Biochemist: The target is a DUF1579 domain-containing protein from Myxococcota: MARLIDIASAPTTPFEPTNHHTRLVALAGLWEGQTTTWLDPNAPAEESRIEMRVESVLGGRFLRIQYASVIIGKPHAGEMLVAYEKDEQRYSLAWIDSFHTGSALMLSTGTRAPSVDGAISVLGSYAAGDQRWGWRTVIHPHPERLVIEAVNIAPDGTEYPALKTQLARV

The starting nanobody, numbered sequentially along its chain, is: EVQLVESGGGLVQPGGSLRLSCVGSGRFFGAISMGWYRQAPGQEPEFLARIIRPGFKDYADSVKGRFTISRDLAKSTVYLQMDYLKPEDTAVYYCNAGFFGEEEDAWGQGTQVTVSS

Backbone model:
Amino acid sequence: MARLIDIASAPTTPFEPTNHHTRLVALAGLWEGQTTTWLDPNAPAEESRIEMRVESVLGGRFLRIQYASVIIGKPHAGEMLVAYEKDEQRYSLAWIDSFHTGSALMLSTGTRAPSVDGAISVLGSYAAGDQRWGWRTVIHPHPERLVIEAVNIAPDGTEYPALKTQLARV
Amino acid sequence: EVQLVESGGGLVQPGGSLRLSCVGSGRFFGAISMGWYRQAPGQEPEFLARIIRPGFKDYADSVKGRFTISRDLAKSTVYLQMDYLKPEDTAVYYCNAGFFGEEEDAWGQGTQVTVSS
């Protein structure tokens, strides 16, 4: 009796990957490391252990990233779905996180990226009172060392560090 | 669901000081913004101060230099230190919190501040 759903291995129609999809697939696996979180520029950054499961899903169309950690002594978990959109030639990232996004989903998109060189950079935003702030996520893919960073961007363009996650394969 | 409870209001003479506290329950520690407003009878609420998640502080011109906002995320508490109080600062003071993806902020019940000789 087949299992109902496992989107990492479920059969789909064939997908013809770009080099961007192939670079994402190369990140699949189990990762562990540390997250530095900046909640206040006048206070020390928080350090927490993080565990991350990265899967290629739907025949290599997307990368699914699931993680668990702690923030301010409280359990915290989230998920990112990373895409390279062939027609738009850009990356996008959908993010859910029990602390950072609560009950909402944040969509972040990159600029046109026909080459696989460099980091993956995507921009989202959030409302804070009557202001709109940017949120940039940067993924530095490497087969043995994965770094994911995020920054807050004030309306005037000033950047405040938010997150830095440094991971090694389990 | 977030519940916010203000305290520290009262009667004070002109030139005096008060420190307001706001304790939040539930997911308050994850708020994107935490702040203070005040409302005098017959007036619209007036923004005073807020802290946005990365620690950025924003003040209304009317209180800049006299009021100081701070917070302790581990205690789920935001504070408003009010110095050099004037009779025109008399109002009900409200704590406020905003969250990612939510249109309506959470509000406390308010605490009365009266500045009078």

Where do they meet?

Structural biologist: The site combines target strand residues, including Met106, Tyr126, Ala128, Trp133, Asn152 and Tyr160, with loops around Leu39, Phe99 and Gly129. All three nanobody CDRs reach it, as does some framework. Every structure and binding change here is computed, not measured. Each mutant is compared with the reference, the best design so far.

Biochemist: With G101T, is binding tightened or loosened?

Structural biologist: Greatly loosened, the prediction says. This CDR3 position only grazes target Ala104 either way. The binder's Glu104 gains a hydrogen bond to target Ser103, but its Phe100 loses target Leu105. Perhaps the loop needs glycine's flexibility to seat that ring.

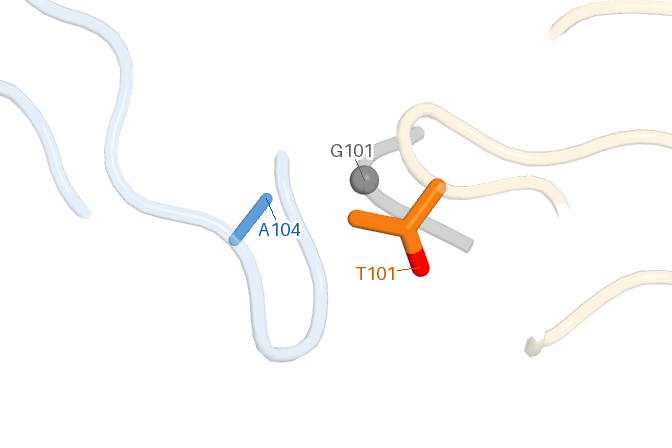
G101T beside target Ala104, with the old side chain gray, the new one orange and target residues blue. These views use one predicted model apiece and draw its polar contacts as dashes; the discussion ignores those that don't recur across predictions.

Biochemist: What's the verdict on I32M with P54R?

Structural biologist: Unfavorable: much weaker predicted binding. In the reference, CDR1's Ile32 rests on target Tyr126 and Ala128, and CDR2's Pro54 on target Trp133, Asn152 and Tyr160. The mutant cannot be placed reliably, so crowding by the longer side chains is only a guess.

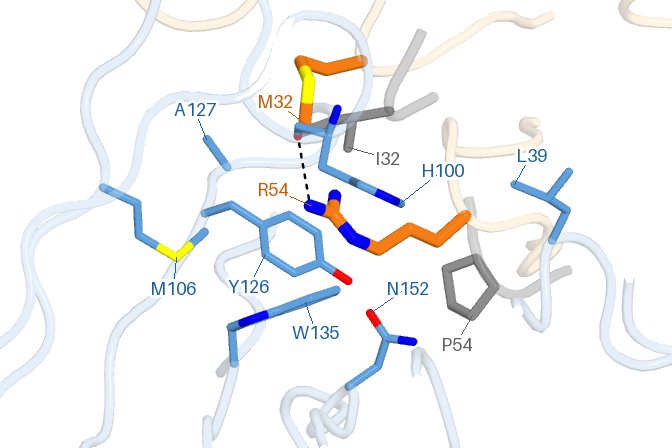
I32M and P54R, with target residues including His100, Tyr126 and Asn152.

Biochemist: Imagine a mutant carrying R50H and F100L. How would its affinity compare?

Structural biologist: Lower predicted affinity. In CDR2, histidine gives up Arg50's salt bridge to target Asp130. In CDR3, leucine keeps target Thr101, Met106 and Tyr126 but trades Ala104 and Leu105 for Trp95, His100 and Trp135. Either edit could be responsible.

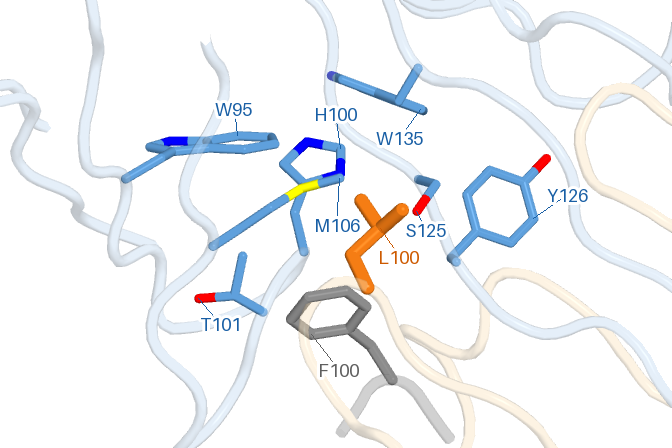
F100L, with target residues including Trp95, Met106, Tyr126 and Trp135.

Biochemist: Does binding survive I32F and F100Y intact?

Structural biologist: No, it is predicted to weaken sharply, and no dependable pose emerges. Both original side chains lean on target Tyr126, so enlarging them together may overfill that space.

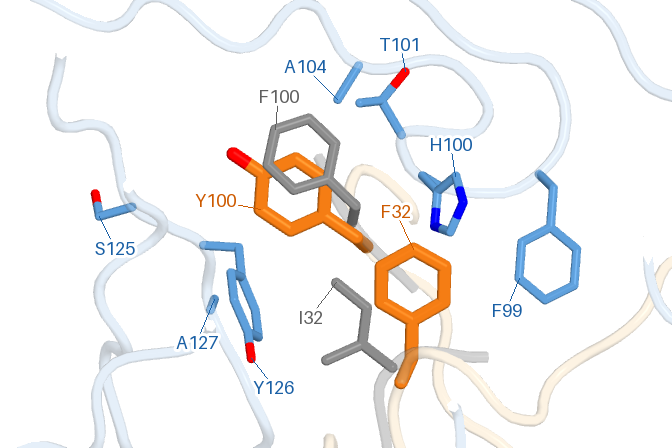
I32F and F100Y, with target residues including Thr101, Ala104 and Tyr126.

Biochemist: Does the nanobody bind better with R50D?

Structural biologist: No, worse in the model. The salt bridge to target Asp130 goes, and the aspartate finds no lasting partner. The binder's Pro54 also loses target Tyr160, though its Phe29 gains target Ile71. Like charges may be repelling.

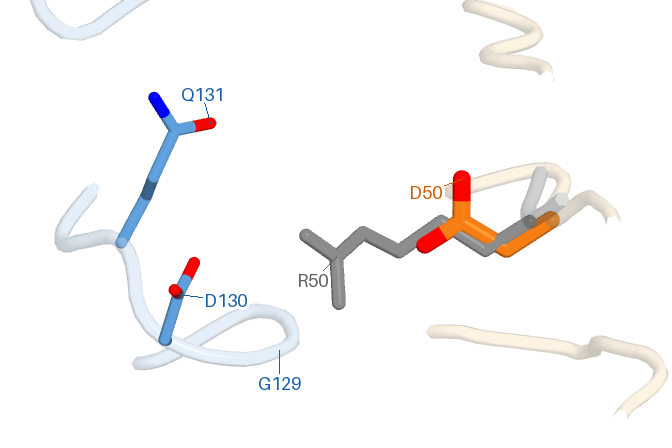
R50D near target Gly129, Asp130 and Gln131.

Biochemist: Does R50E improve recognition?

Structural biologist: No, predicted recognition worsens. Glutamate also forfeits the salt bridge and merely brushes target Gly129, while the binder's Phe29 picks up target Ile71 and Ile72. Both acids fare poorly, which suggests negative charge is unwelcome near target Asp130.

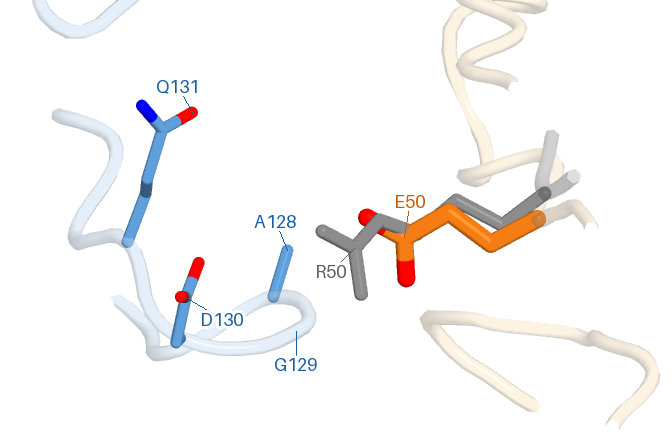
R50E near target Ala128, Gly129, Asp130 and Gln131.

Biochemist: Do S33R and F100N together tighten or loosen binding?

Structural biologist: They loosen it, going by the prediction. In CDR1, Arg33 lies against target Ala128 and Gly129, where serine hardly reached, but neighboring Ile32 loses target Tyr126 and Ala128. The binder's Asn100 keeps only target Thr101. Lost hydrophobic packing probably outweighs the gain.

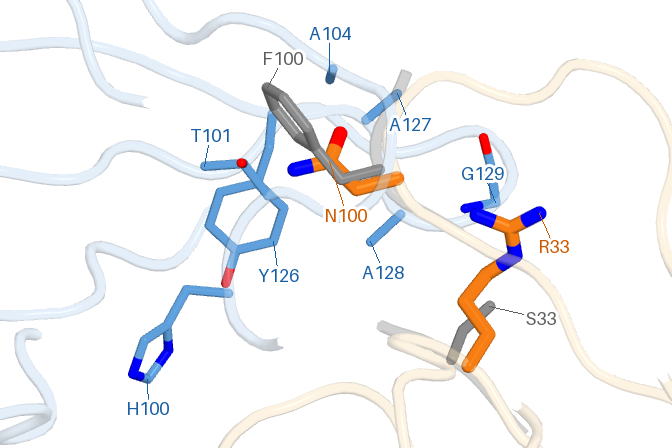
S33R and F100N, with target residues including Thr101, Tyr126, Ala128 and Gly129.

Biochemist: What's the verdict on F29Y, G30S and P54A together?

Structural biologist: Favorable: stronger predicted binding, so this becomes the reference. In CDR1, Tyr29 keeps phenylalanine's contacts with target Lys74 and Phe99, and Ser30 settles against that Phe99, which glycine only skimmed. The binder's Ala54 keeps target Trp133 and Asn152, while its Phe56 takes over Tyr160 and its Arg50 gains target Gly129. The fit may be snugger, but no single edit can be credited.

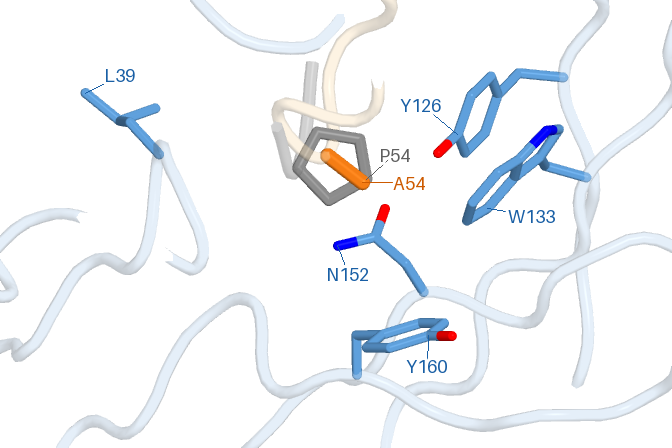
P54A, with target residues including Trp133, Asn152 and Tyr160.

Biochemist: Suppose we add F56M and G98Q. How does affinity compare?

Structural biologist: Higher, as modelled, and both carry forward. In CDR2, Met56 keeps target Trp133 and Tyr160 and exchanges Pro41 for Asn152, which the binder's Ala54 releases. In CDR3, Gln98 hydrogen-bonds to the backbone of target Gly129, where glycine had no steady contact. Either edit could supply the gain. The binder's Arg50 loses its salt bridge, so that pairing seems dispensable here.

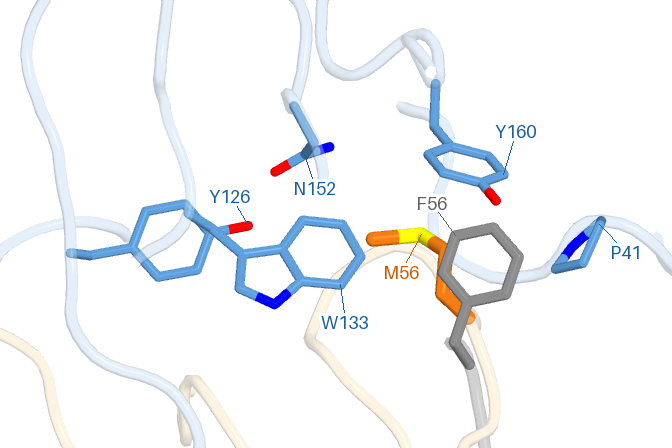
F56M, with target residues including Pro41, Trp133, Asn152 and Tyr160.

Biochemist: Does binding survive I52V intact?

Structural biologist: Yes, predicted binding is about unchanged, and the reference keeps isoleucine. Valine covers the same target Ala128 and Trp133, with small contact shifts nearby in CDR2. The extra carbon apparently adds little.

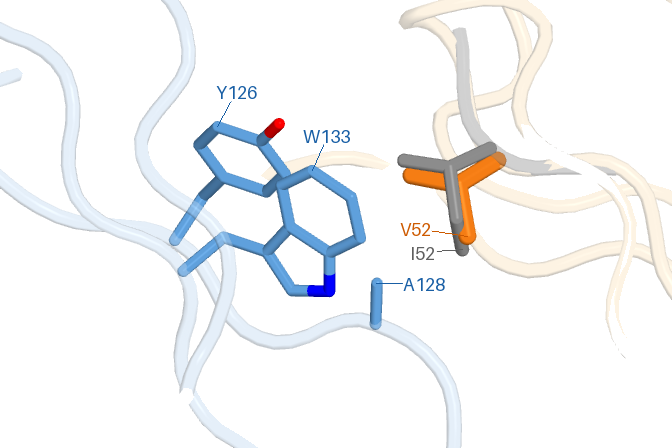
I52V beside target Tyr126, Ala128 and Trp133.

Biochemist: Is binding better with G55D?

Structural biologist: No, it is expected to be worse. This CDR2 glycine sits lightly beside target Leu39, Asp40 and Pro41. Aspartate presses on that proline, and the binder's Met56 loses target Asn152. A side chain may strain the turn, and this one also brings negative charge near target Asp40.

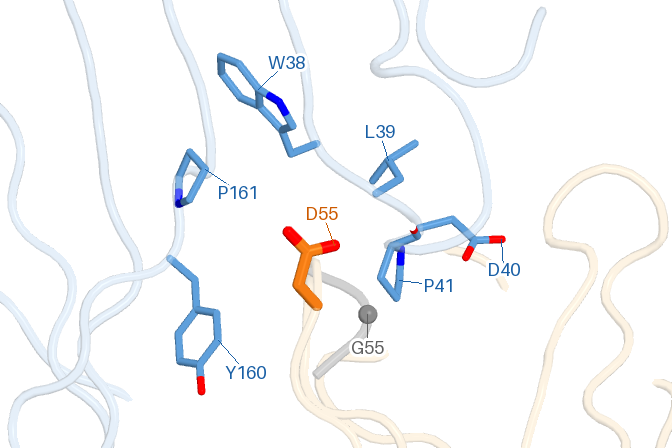
G55D, with target residues including Leu39, Asp40 and Pro41.

Biochemist: Do Y29R, R50N and G55L improve recognition?

Structural biologist: No, it worsens in the prediction. The binder's Arg29 leaves target Lys74 and Phe99 for Ile72, and its Asn50, like the arginine, scarcely meets target Gly129. Its Leu55 reaches target Pro41, Trp133, Asn152 and Tyr160, but its Met56 loses the last two. The binder's Arg53 moves its hydrogen bond from target His100 to Asn152, and its Ser30 gains one to target Phe99's backbone. The new contacts seem not to repay those displaced.

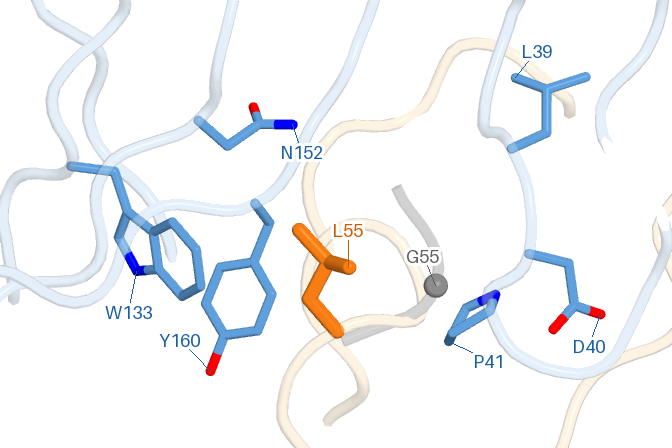
G55L, with target residues including Pro41, Trp133, Asn152 and Tyr160.

Biochemist: With M56V, is binding tightened or loosened?

Structural biologist: Tightened, by the look of the prediction, making this the reference. Valine holds target Trp133 and Tyr160, while target Asn152 returns to the binder's Ala54. The contacts hardly explain the gain, though a compact, less flexible side chain may settle on those rings more easily.

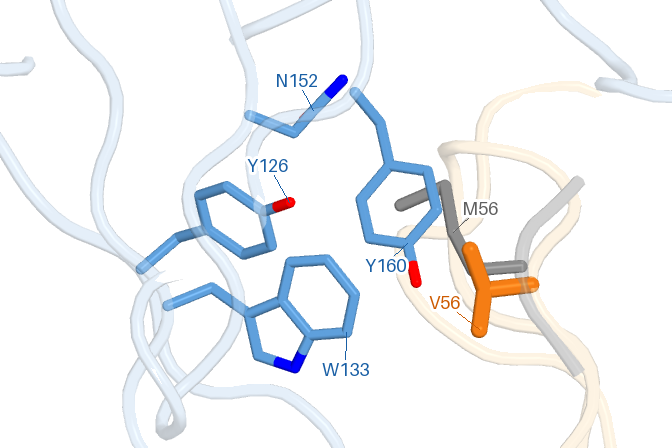
M56V beside target Tyr126, Trp133, Asn152 and Tyr160.

Biochemist: And the verdict on R50Q with F100R?

Structural biologist: Unfavorable: far weaker computed binding. The binder's Gln50 only brushes target Gly129, which arginine rested against. Its Arg100 loses target Leu105 and Met106, and its Arg53 comes off target His100, although CDR3 gains backbone hydrogen bonds with target Ser103. Charge plausibly suits that largely hydrophobic patch poorly, but the edits aren't separated.

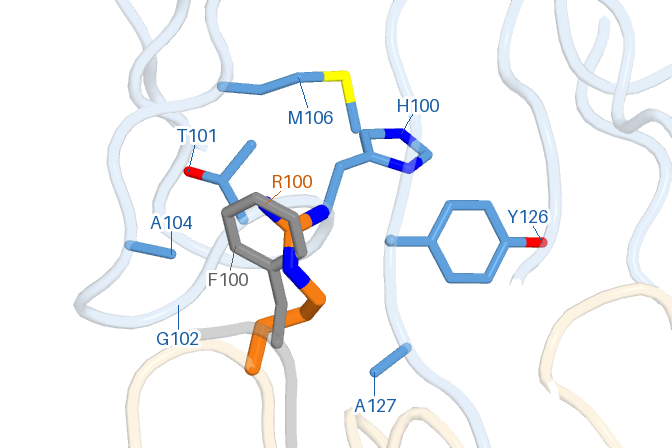
F100R, with target residues including Thr101, Ala104, Met106 and Tyr126.

Biochemist: Imagine Y29Q, S30K and G101F together. How would affinity compare?

Structural biologist: Much lower, as predicted, with no trustworthy pose to explain it. The edits replace two CDR1 residues that sit on target Phe99, plus the CDR3 glycine where threonine alone was already costly.

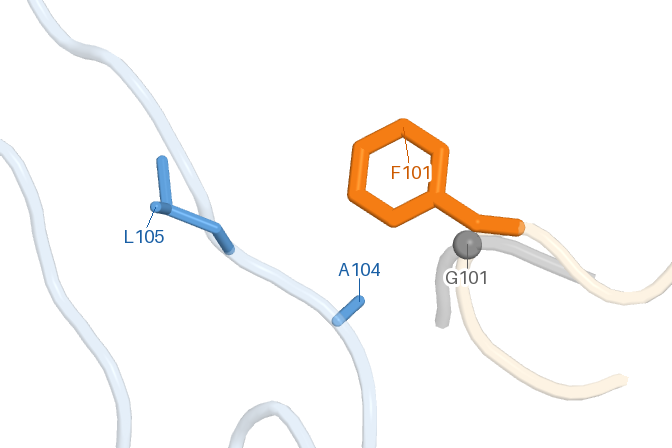
G101F near target Ala104 and Leu105.

Biochemist: Does binding survive I52L and R53T intact?

Structural biologist: No, modelled binding weakens. In CDR2, Leu52 still covers target Ala128 and Trp133, but Thr53 loses arginine's packing and hydrogen bond at target His100. The binder's Ile32 also loses target Tyr126, and its Arg50 target Gly129. The shortened side chain at 53 is the likelier cause, though it isn't tested alone.

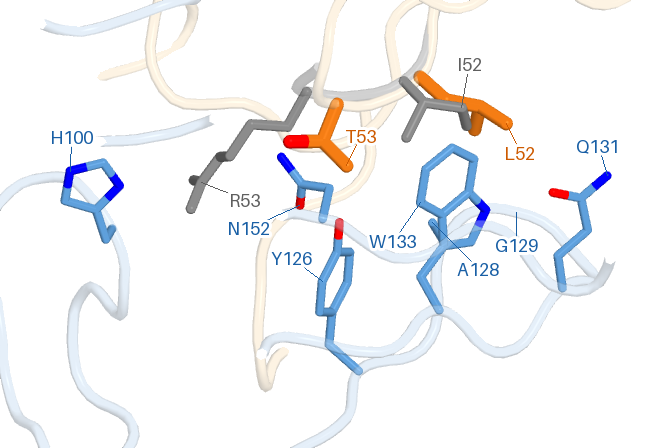
I52L and R53T, with target residues including His100, Ala128 and Trp133.

Biochemist: Which design is best overall?

Structural biologist: The one carrying F29Y, G30S, P54A, F56V and G98Q. It is predicted to bind far better than the start, with a confidently modelled interface: EVQLVESGGGLVQPGGSLRLSCVGSGRFYSAISMGWYRQAPGQEPEFLARIIRAGVKDYADSVKGRFTISRDLAKSTVYLQMDYLKPEDTAVYYCNAQFFGEEEDAWGQGTQVTVSS

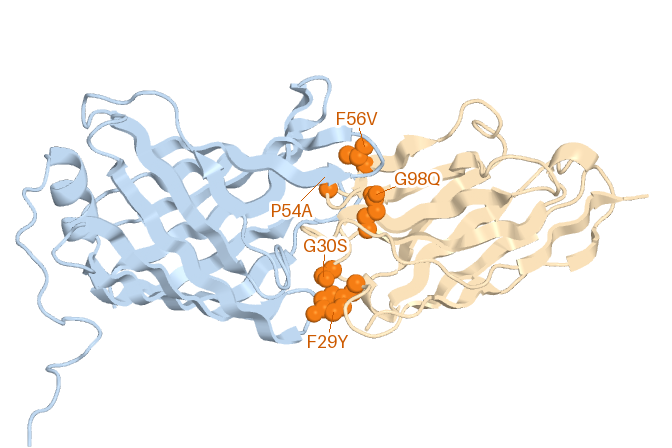
The final complex, target pale blue and binder pale orange, with side chains that differ from the start as orange spheres.

Biochemist: So what does this target want from a binder?

Structural biologist: The predictions favor compact hydrophobic side chains on its strands: isoleucine at binder position 32 against target Tyr126, isoleucine or valine at 52 and valine at 56 against Trp133, and alanine at 54 beside Asn152. They favor an aromatic at 29, with serine at 30, against target Phe99, and phenylalanine at 100 across target Thr101, Ala104, Leu105, Met106 and Tyr126, although these positions only change alongside others.

The binder's Arg53, Arg71 and Gln98 hydrogen-bond to the target backbone at His100, Leu39 and Gly129 respectively, and its framework Leu73 rests on target Leu39 and Ile72. The predictions also favor keeping the binder's Arg50, Gly55 and Gly101. The clearest things to avoid are acids at 50 or 55 and added bulk at 101.